Side-chain preferences of a nanobody against a 4Fe-4S mono-cluster domain

The target is a divergent 4Fe-4S mono-cluster domain-containing protein from Staphylococcaceae, possibly represented here by a single domain.

Target sequence: MAKQYTGNDIDVFFEPKRCIHAAECVKNLPSVFDTSKRPWVDPSQSDADTIARVVELCPSGALTYNRKDGAPNEHHDHTEVTIGDNNEIYLRGEATIKWNDETIYVNRAILKGDANTKEYPFYTKNN

The binder is a 112-residue nanobody, numbered sequentially along its chain rather than by an antibody scheme.

Starting sequence: EVQLVESGGGLVQAGGSLRLSCVASGIISLGALKAWYRQPPGNERDWVATILSGLTKYADSVKGRFTVSRDNAKNTLYLQMNSLEPEDTATYYCWDDVSDIWGQGTLVTVSS

The two are predicted to dock like this:
């Protein structure tokens, strides 16, 4: 279940279960992503273009966004697949994931590369 | 439905150490931002430390002395407090961002 952080021109969504590392957003845009604040994401603190660019640095897709200013949402001309050192599968680009009887649409994701995909298809760092 | 219960507080001499625990019951998101706050007697609740996955952040007053960590298998958040000072005396609370829920707190008293 994703949590929504509403801004004027852009909304940011966070899926905690997919979060493996939030450092890129905190490092690159601390005015918006500040873990000492409640809420820790405040999309009103920067422009939508900057927020969108920084969100796209997150490889797992735990952070996503929806533009409300008429500019296009996330798009990739190609889907890049990278095999990680621990058999995880990095997707960067638009993909449809068929998992069990579900269809999941992503622009970024890290998938499990092993037999445990039946319970949850996305890579998680914690246990 | 989610509850947070802090424990591990008590009386300790300056220079001592304590480890606080915060056990979550019910369904919580393991990747959610979690934090420790403290409320000194007669004062406002102050932010102490945050953990989001492996990313930690600390208030300046506790850097180098306190360490936040978690054990997802036990659904437990920890605060290791070393080199305690009398100004660390407070009720310590844990907090979960997604549920926006606080625990009831555990009292830490540091005597000089």
């Amino acid at each position: 279940m994703a949590k929504q952080y509403t801004g004027n021109d852009i909304d940011v969504f966070f899926e905690p279960k997919r979060c493996i590392h939030a450092a890129e957003c905190v490092k690159n845009l601390p005015s918006v992503f500040d873990t000492s604040k409640r809420p820790w994401v405040d999309p009103s603190q920067s422009d939508a273009d900057t927020i969108a660019r920084v969100v796209e640095l997150c490889p797992s897709g735990a952070l996503t966004y929806n533009r409300k200013d008429g500019a296009p949402n996330e798009h990739h001309d190609h889907t890049e697949v990278t095999i990680g050192d621990n058999n995880e599968i990095y997707l960067r680009g638009e993909a449809t994931i068929k998992w069990n009887d579900e269809t999941i649409y992503v622009n970024r994701a890290i998938l499990k590369g092993d037999a445990n995909t039946k319970e949850y298809p996305f890579y998680t760092k914690n246990n | 439905e989610v509850q947070l219960v802090e424990s591990g507080g008590g009386l300790v001499q300056a220079g001592g150490s304590l480890r606080l625990s915060c056990v979550a019951s019910g369904i919580i998101s393991l990747g959610a931002l979690k934090a420790w706050y403290r409320q000194p007697p007669g004062n406002e609740r102050d932010w102490v430390a945050t953990i989001l996955s492996g990313l930690t952040k600390y208030a300046d007053s506790v850097k180098g002395r306190f360490t936040v960590s978690r054990d997802n298998a036990k659904n437990t958040l920890y605060l290791q407090m070393n080199s305690l000072e009398p100004e660390d005396t407070a009720t310590y609370y844990c907090w979960d961002d997604v549920s926006d829920i606080w625990g009831q707190g555990t009292l830490v008293t540091v005597s000089s």

The site on the target consists largely of loops. It includes the N-terminal region with K3 and Y5, a stretch from F14 to A23, and a loop from D34 to W40, which together offer hydrophobic surfaces, charged side chains and exposed backbone. All structures and changes in binding described here come from computation, not experiment. Each trial makes several swaps in the nanobody and compares the result with the parent sequence, the best design up to that point.

Trial 1 combines T50N and W95D. In CDR2, T50 lies against the target's T35 and hydrogen-bonds to its backbone, while W95 in CDR3 rests on the target's R38. Predicted affinity decreases sharply, and the nanobody cannot be placed reliably. Aspartate might pair with arginine, but it probably cannot replace the broad face of a tryptophan.

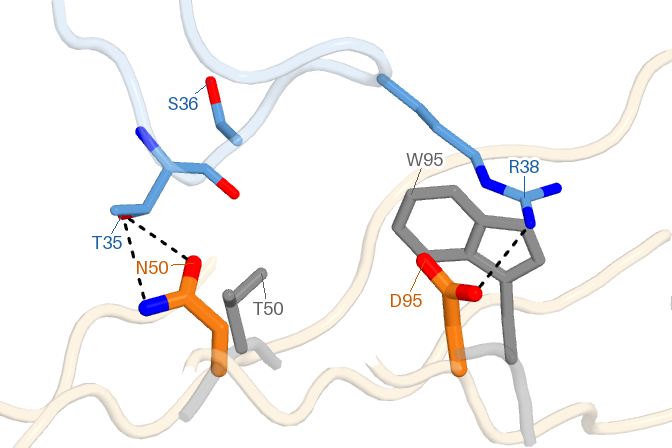
T50N and W95D near target T35, S36 and R38, with old side chains in gray, new ones in orange and target residues in blue. Throughout, dashed lines are the polar contacts of just the one model drawn; the description keeps to bonds found in a majority of the models.

Trial 2 tests A32V and L55G. A32 in CDR1 touches the target's P16, and L55 in CDR2 covers its A23 and V26. The pair is predicted to diminish binding greatly, leaving no dependable pose. Valine may crowd the proline, and glycine removes a hydrophobic side chain altogether.

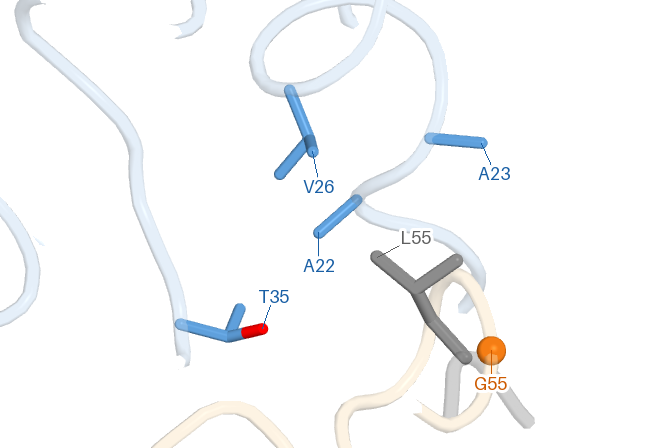
L55G, laid onto the parent's pose, near target A22, A23, V26 and T35.

In trial 3, T50P and W95G replace the residues facing the target's T35 and R38. This variant underperforms badly in silico, and its position is uncertain. Proline lacks the hydroxyl of threonine and may distort the strand, while glycine offers the arginine no surface to rest on.

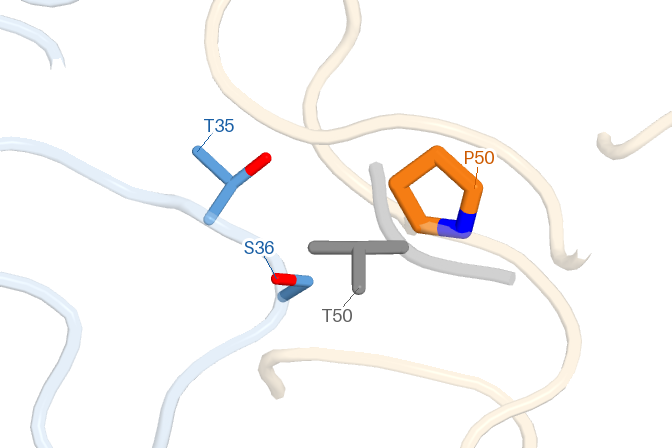
T50P, laid onto the parent's pose, beside target T35 and S36.

Trial 4 makes two CDR2 swaps, S53F and K57N. S53 hydrogen-bonds to the backbone of the target's C19, and K57 forms a salt bridge with its D34 while touching S36. A large decrease in predicted affinity follows, with no trustworthy pose. A phenyl ring may be too big so close to the target's backbone, although the two swaps cannot be separated.

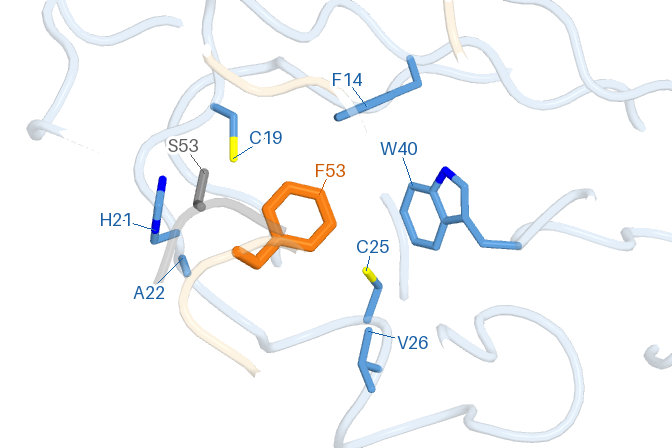
S53F among target F14, C19, H21, A22 and W40.

Trial 5 pairs L33V with T50F. L33 in CDR1 leans on the target's T35 and W40, sharing the first of these with T50. Together the swaps are predicted to diminish binding severely, and the complex is poorly defined. Valine may fall short of the tryptophan, while phenylalanine adds bulk where a hydroxyl meets the target's backbone.

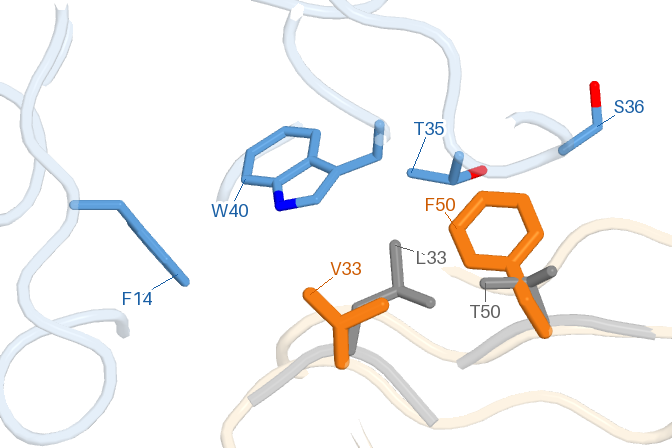
T50F and L33V, laid onto the parent's pose, near target F14, T35, S36 and W40.

Trial 6 introduces L33F, S53D, L55H and K57T. The old residues meet the target at T35 and W40, the C19 backbone, A23 and V26, and D34 and S36, respectively. The design falls far below the parent sequence in silico and has no reliable placement. Crowding at position 33 or a charge at position 53 could contribute, but four swaps obscure the cause.

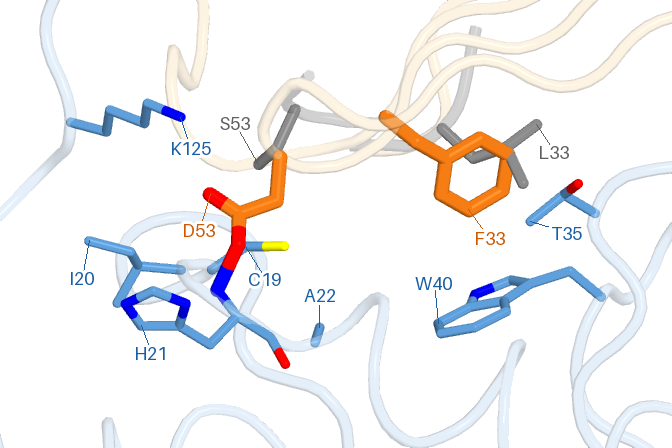
S53D and L33F near target C19, I20, H21, T35 and W40.

Trial 7 applies S29P in CDR1 and V98L in CDR3, at two residues that both touch the target's P16. Predicted affinity is essentially unchanged, so the parent sequence stays. P29 has no lasting contact, whereas L98 keeps the target's P16 and also reaches M1. Both positions may be tolerant, or a gain may offset a loss.

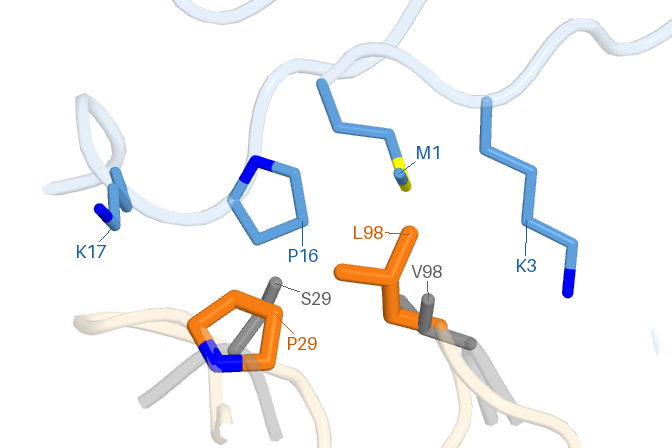
V98L and S29P near target M1, K3, P16 and K17.

Trial 8 makes the conservative swaps L55I and D97E. L55 covers the target's A23 and V26, while D97 in CDR3 holds its K3 by a salt bridge and a backbone hydrogen bond, and also hydrogen-bonds to Y5. Predicted affinity decreases, and the pose becomes uncertain. Glutamate keeps the charge but is one carbon longer, which may misalign these bonds; the altered branching at position 55 could also matter.

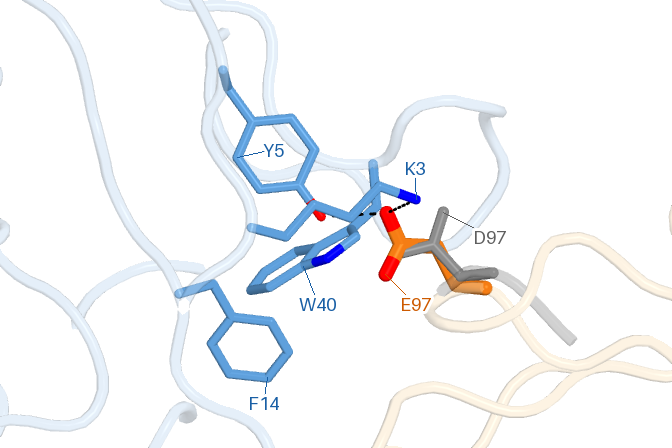
D97E near target K3, Y5, F14 and W40.

Trial 9 combines L33V and D97S, changing the leucine against the target's T35 and W40 and the aspartate bonded to its K3 and Y5. The variant underperforms by a wide margin in silico, without a settled pose. Serine cannot form a salt bridge, but L33V now appears in two heavy losses and may share the responsibility.

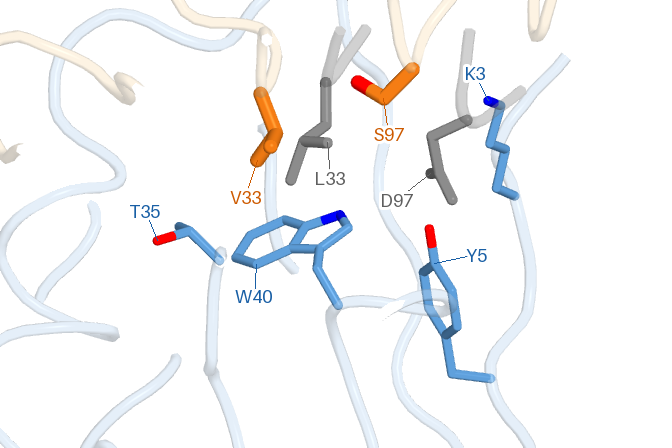
D97S and L33V near target K3, Y5, T35 and W40.

In trial 10, T50R and S53G replace two hydroxyl-bearing residues that hydrogen-bond to the target's backbone, at T35 and C19. Predicted affinity decreases steeply, and no convincing complex emerges. Arginine is probably too long for the space threonine occupies, and glycine may loosen CDR2.

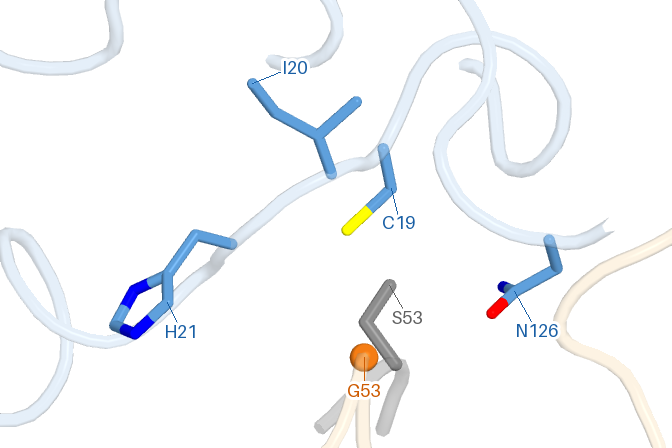
S53G, laid onto the parent's pose, near target C19, I20, H21 and N126.

Trial 11 tests S53Y, W95Y, D97W and V98T. On the target, the original residues engage C19, R38, K3 with Y5, and P16, respectively. The set is predicted to diminish binding heavily, and the nanobody's placement is doubtful. Losing the carboxylate at position 97 and putting a ring at position 53 are both plausible causes.

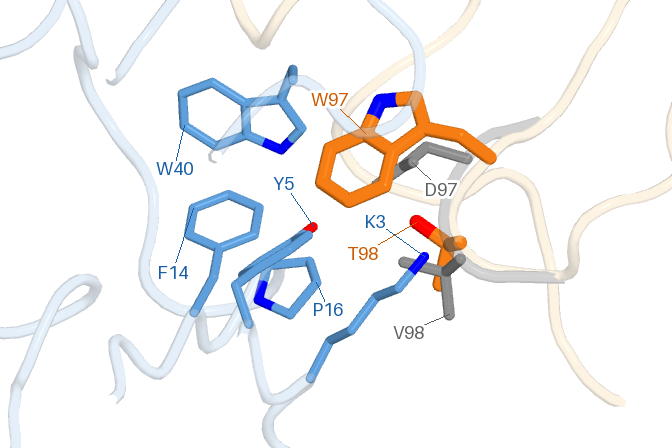
D97W and V98T, laid onto the parent's pose, near target K3, Y5, F14, P16 and W40.

Trial 12 brings together G31F, A32D, L52V and L55K. G31 only grazes the target's F14, P16 and C19, and A32 touches P16. In CDR2, L52 sits among the target's F14, A22 and W40, while L55 covers A23 and V26. Predicted affinity is much lower, with no reliable pose. Two charges now face nonpolar surfaces, and valine may underfill the space between the aromatic rings.

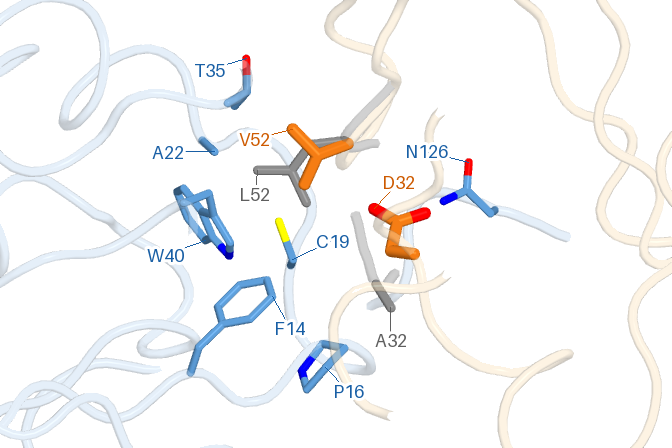
L52V and A32D, laid onto the parent's pose, near target F14, P16, A22 and W40.

Trial 13 makes L33Q and K57Y, where the leucine meets the target's T35 and W40 and the lysine its D34 and S36. The result underperforms markedly in silico and cannot be positioned with confidence. A polar amide may be a poor substitute for leucine against tryptophan, though tyrosine's bulk could also interfere.

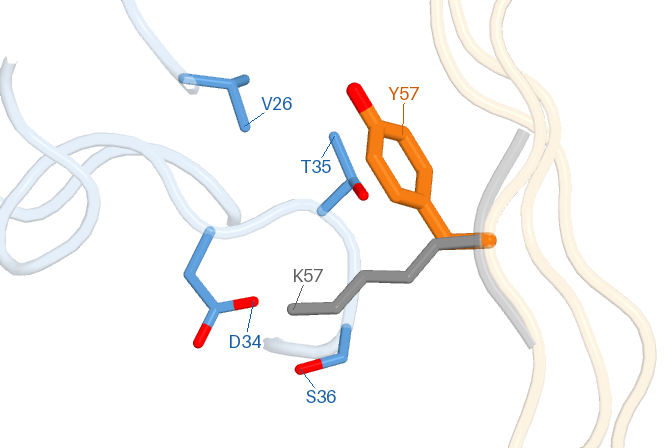
K57Y, laid onto the parent's pose, near target V26, D34, T35 and S36.

Trial 14 pairs L52W with L55I, altering the leucines that contact the target's F14, A22 and W40 and its A23 and V26. Predicted affinity decreases greatly, and the pose is again unresolved. Tryptophan may overfill a space already bordered by two rings, but L55I, also present in trial 8, remains a possible cause.

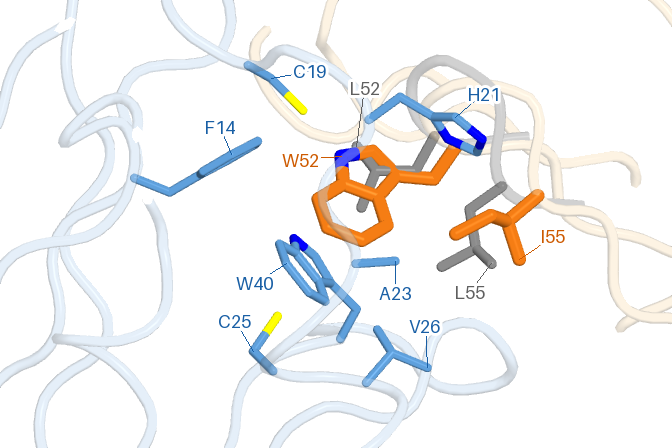
L52W and L55I near target F14, A23, V26 and W40.

Trial 15 tests A32G and S53A, removing a methyl that touches the target's P16 and a hydroxyl bonded to its C19 backbone. The pair is predicted to boost binding and becomes the parent sequence. G32 merely brushes the target's F14 and P16, while A53 trades the hydrogen bond for close contact with C19 and I20. Elsewhere, the binder's D97 gains contact with the target's W40, and V98 with F14. Smaller side chains may let the nanobody settle closer, although neither swap can be credited alone.

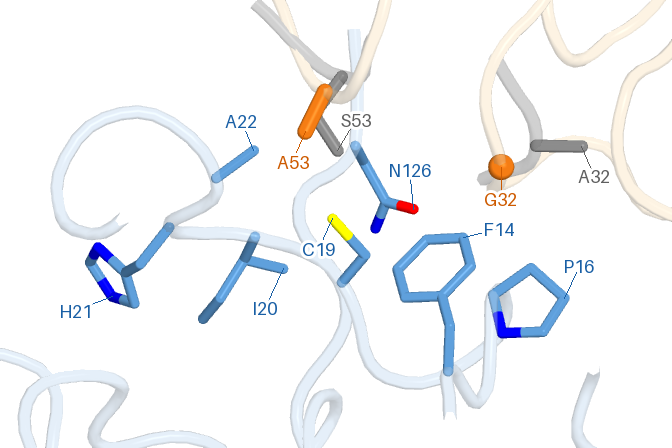
S53A and A32G near target F14, P16, C19 and I20.

Trial 16 adds T50D, L52I, D97N and D100E. In the new parent sequence, T50 still bonds to the target's T35, and L52 contacts F14, C19, A22 and W40. D97 bonds to the target's K3, Y5 and W40, and D100 in CDR3 forms a salt bridge with its R38. Predicted affinity decreases drastically, leaving no credible pose. A charge at position 50 and the loss of one at position 97 are likely liabilities.

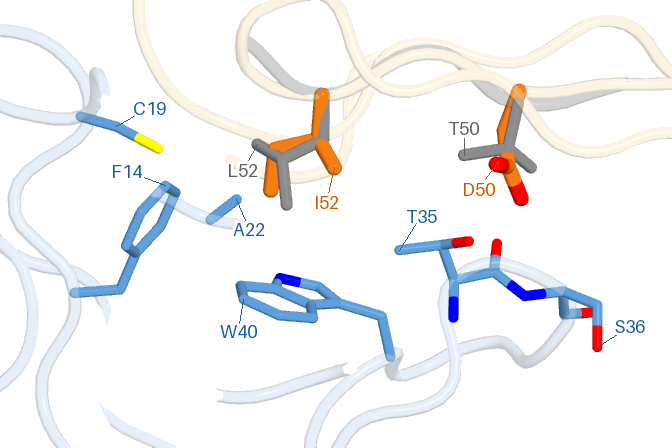
L52I and T50D, laid onto the parent's pose, near target F14, A22, T35 and W40.

Trial 17 combines L52I with V98F. L52 lies among the target's F14, C19, A22 and W40, and V98 touches its F14 and P16. The variant outperforms the parent sequence in silico, and both swaps are carried forward. I52 keeps the same partners, which suggests that it is not the main problem in trial 16. F98 gives up the target's F14 but spreads over M1, A2, K3 and P16, and the binder's L55 gains contact with the target's A22. Wider coverage of the target's N-terminus may explain the improvement.

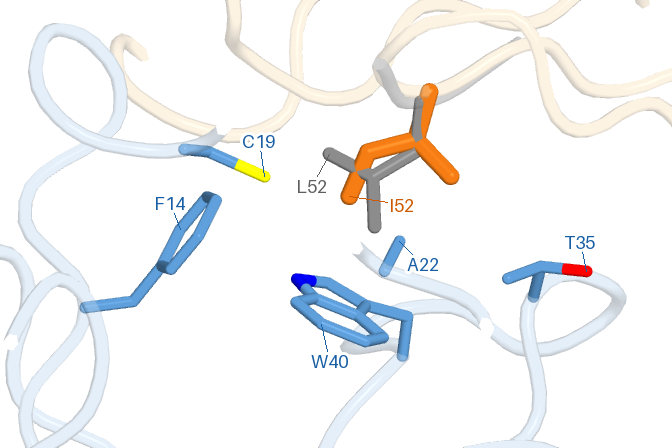
L52I among target F14, C19, A22, T35 and W40.

Trial 18 introduces S29E, G31N, K34M and S99Y. S29 now touches the target's P16 and hydrogen-bonds to its K17 backbone, and G31 skims F14, P16 and C19. The binder's K34 in CDR1 and S99 in CDR3 have no persistent partners. Predicted affinity increases, and all four swaps enter the parent sequence. N31 rests against the target's C19 and hydrogen-bonds to its backbone. E29 keeps only P16, but the binder's L30 gains a backbone-to-backbone hydrogen bond with the target's K17, while L55 loses the target's V26. The new bonds may anchor CDR1 more firmly. M34 and Y99 make no steady contacts, so any role they play is unexplained.

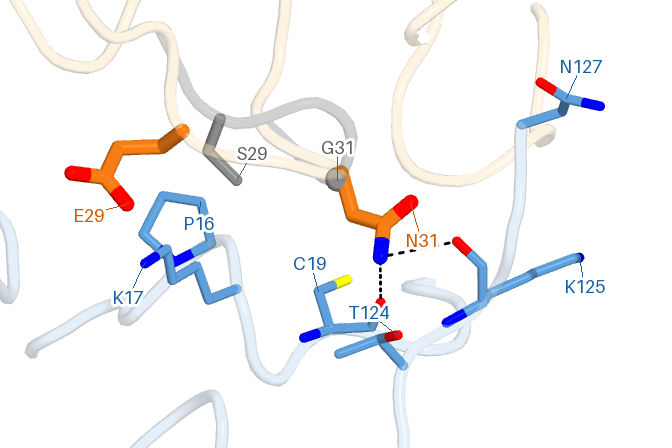
G31N and S29E near target P16, K17, C19 and K125.

Trial 19 tests E29P, N31Q, G54Q and K57A. E29 touches the target's P16, N31 bonds to its C19, G54 in CDR2 has no regular partner, and K57 engages the target's D34 and S36. Predicted affinity barely moves, and the parent sequence is retained. P29 keeps the target's P16, while Q31 leaves C19 to touch P16 and hydrogen-bond to N126. Q54 and A57 only brush the target's K125 and T35, respectively. The binder's W47 gains the target's T35, and L55 gains A23. The bonds to C19 and D34 thus appear dispensable, at least when other contacts can compensate.

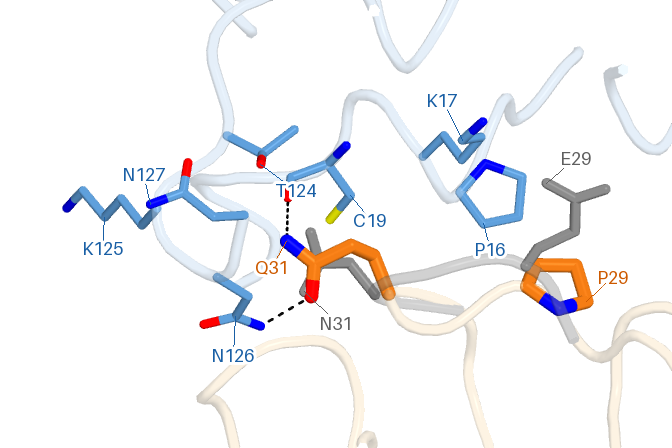
N31Q and E29P near target P16, K17, C19 and N126.

The best design overall is that of trial 18, carrying S29E, G31N, A32G, K34M, L52I, S53A, V98F and S99Y. It far outperforms the starting nanobody in silico, and its interface is modelled with confidence.

Final sequence: EVQLVESGGGLVQAGGSLRLSCVASGIIELNGLMAWYRQPPGNERDWVATIIAGLTKYADSVKGRFTVSRDNAKNTLYLQMNSLEPEDTATYYCWDDFYDIWGQGTLVTVSS

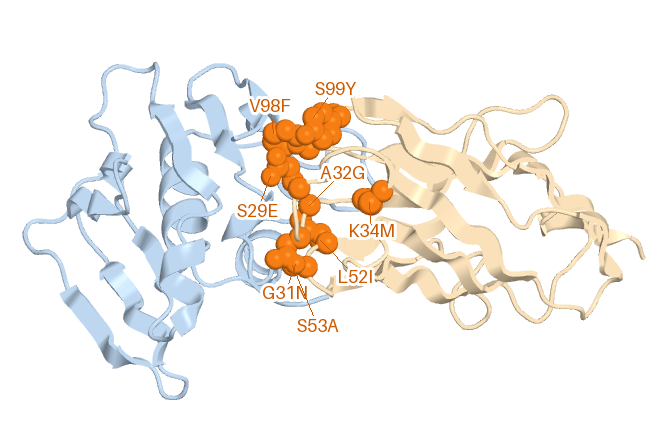
The final complex, with the target in pale blue, the binder in pale orange and side chains that differ from the start as orange spheres.

The predictions favor a closely fitted hydrophobic center, with the caution that no swap is tested alone. Binder position 52 suits leucine or isoleucine against the target's F14, A22 and W40, flanked by leucines at 33 and 55. Around this center, the favored designs keep T50 bonded to the target's T35 backbone, D97 engaging its K3, Y5 and W40, and W95 and D100 meeting its R38, helped by framework W102. Every variant that replaces the binder's L33, T50, L55, W95 or D97 has lower predicted affinity, even when the swap is conservative.

The predicted gains come with glycine at binder position 32, alanine at 53, a large hydrophobic residue at 98 to cover the target's N-terminus, and CDR1 hydrogen bonds to the target's backbone at K17 and C19. Binder positions 29, 31 and 57 allow some variation. The predictions argue against bulk or charge at 32, 50 and 53, a much larger or smaller residue at 52, polar replacements for the flanking leucines, and any change to the length or charge of D97.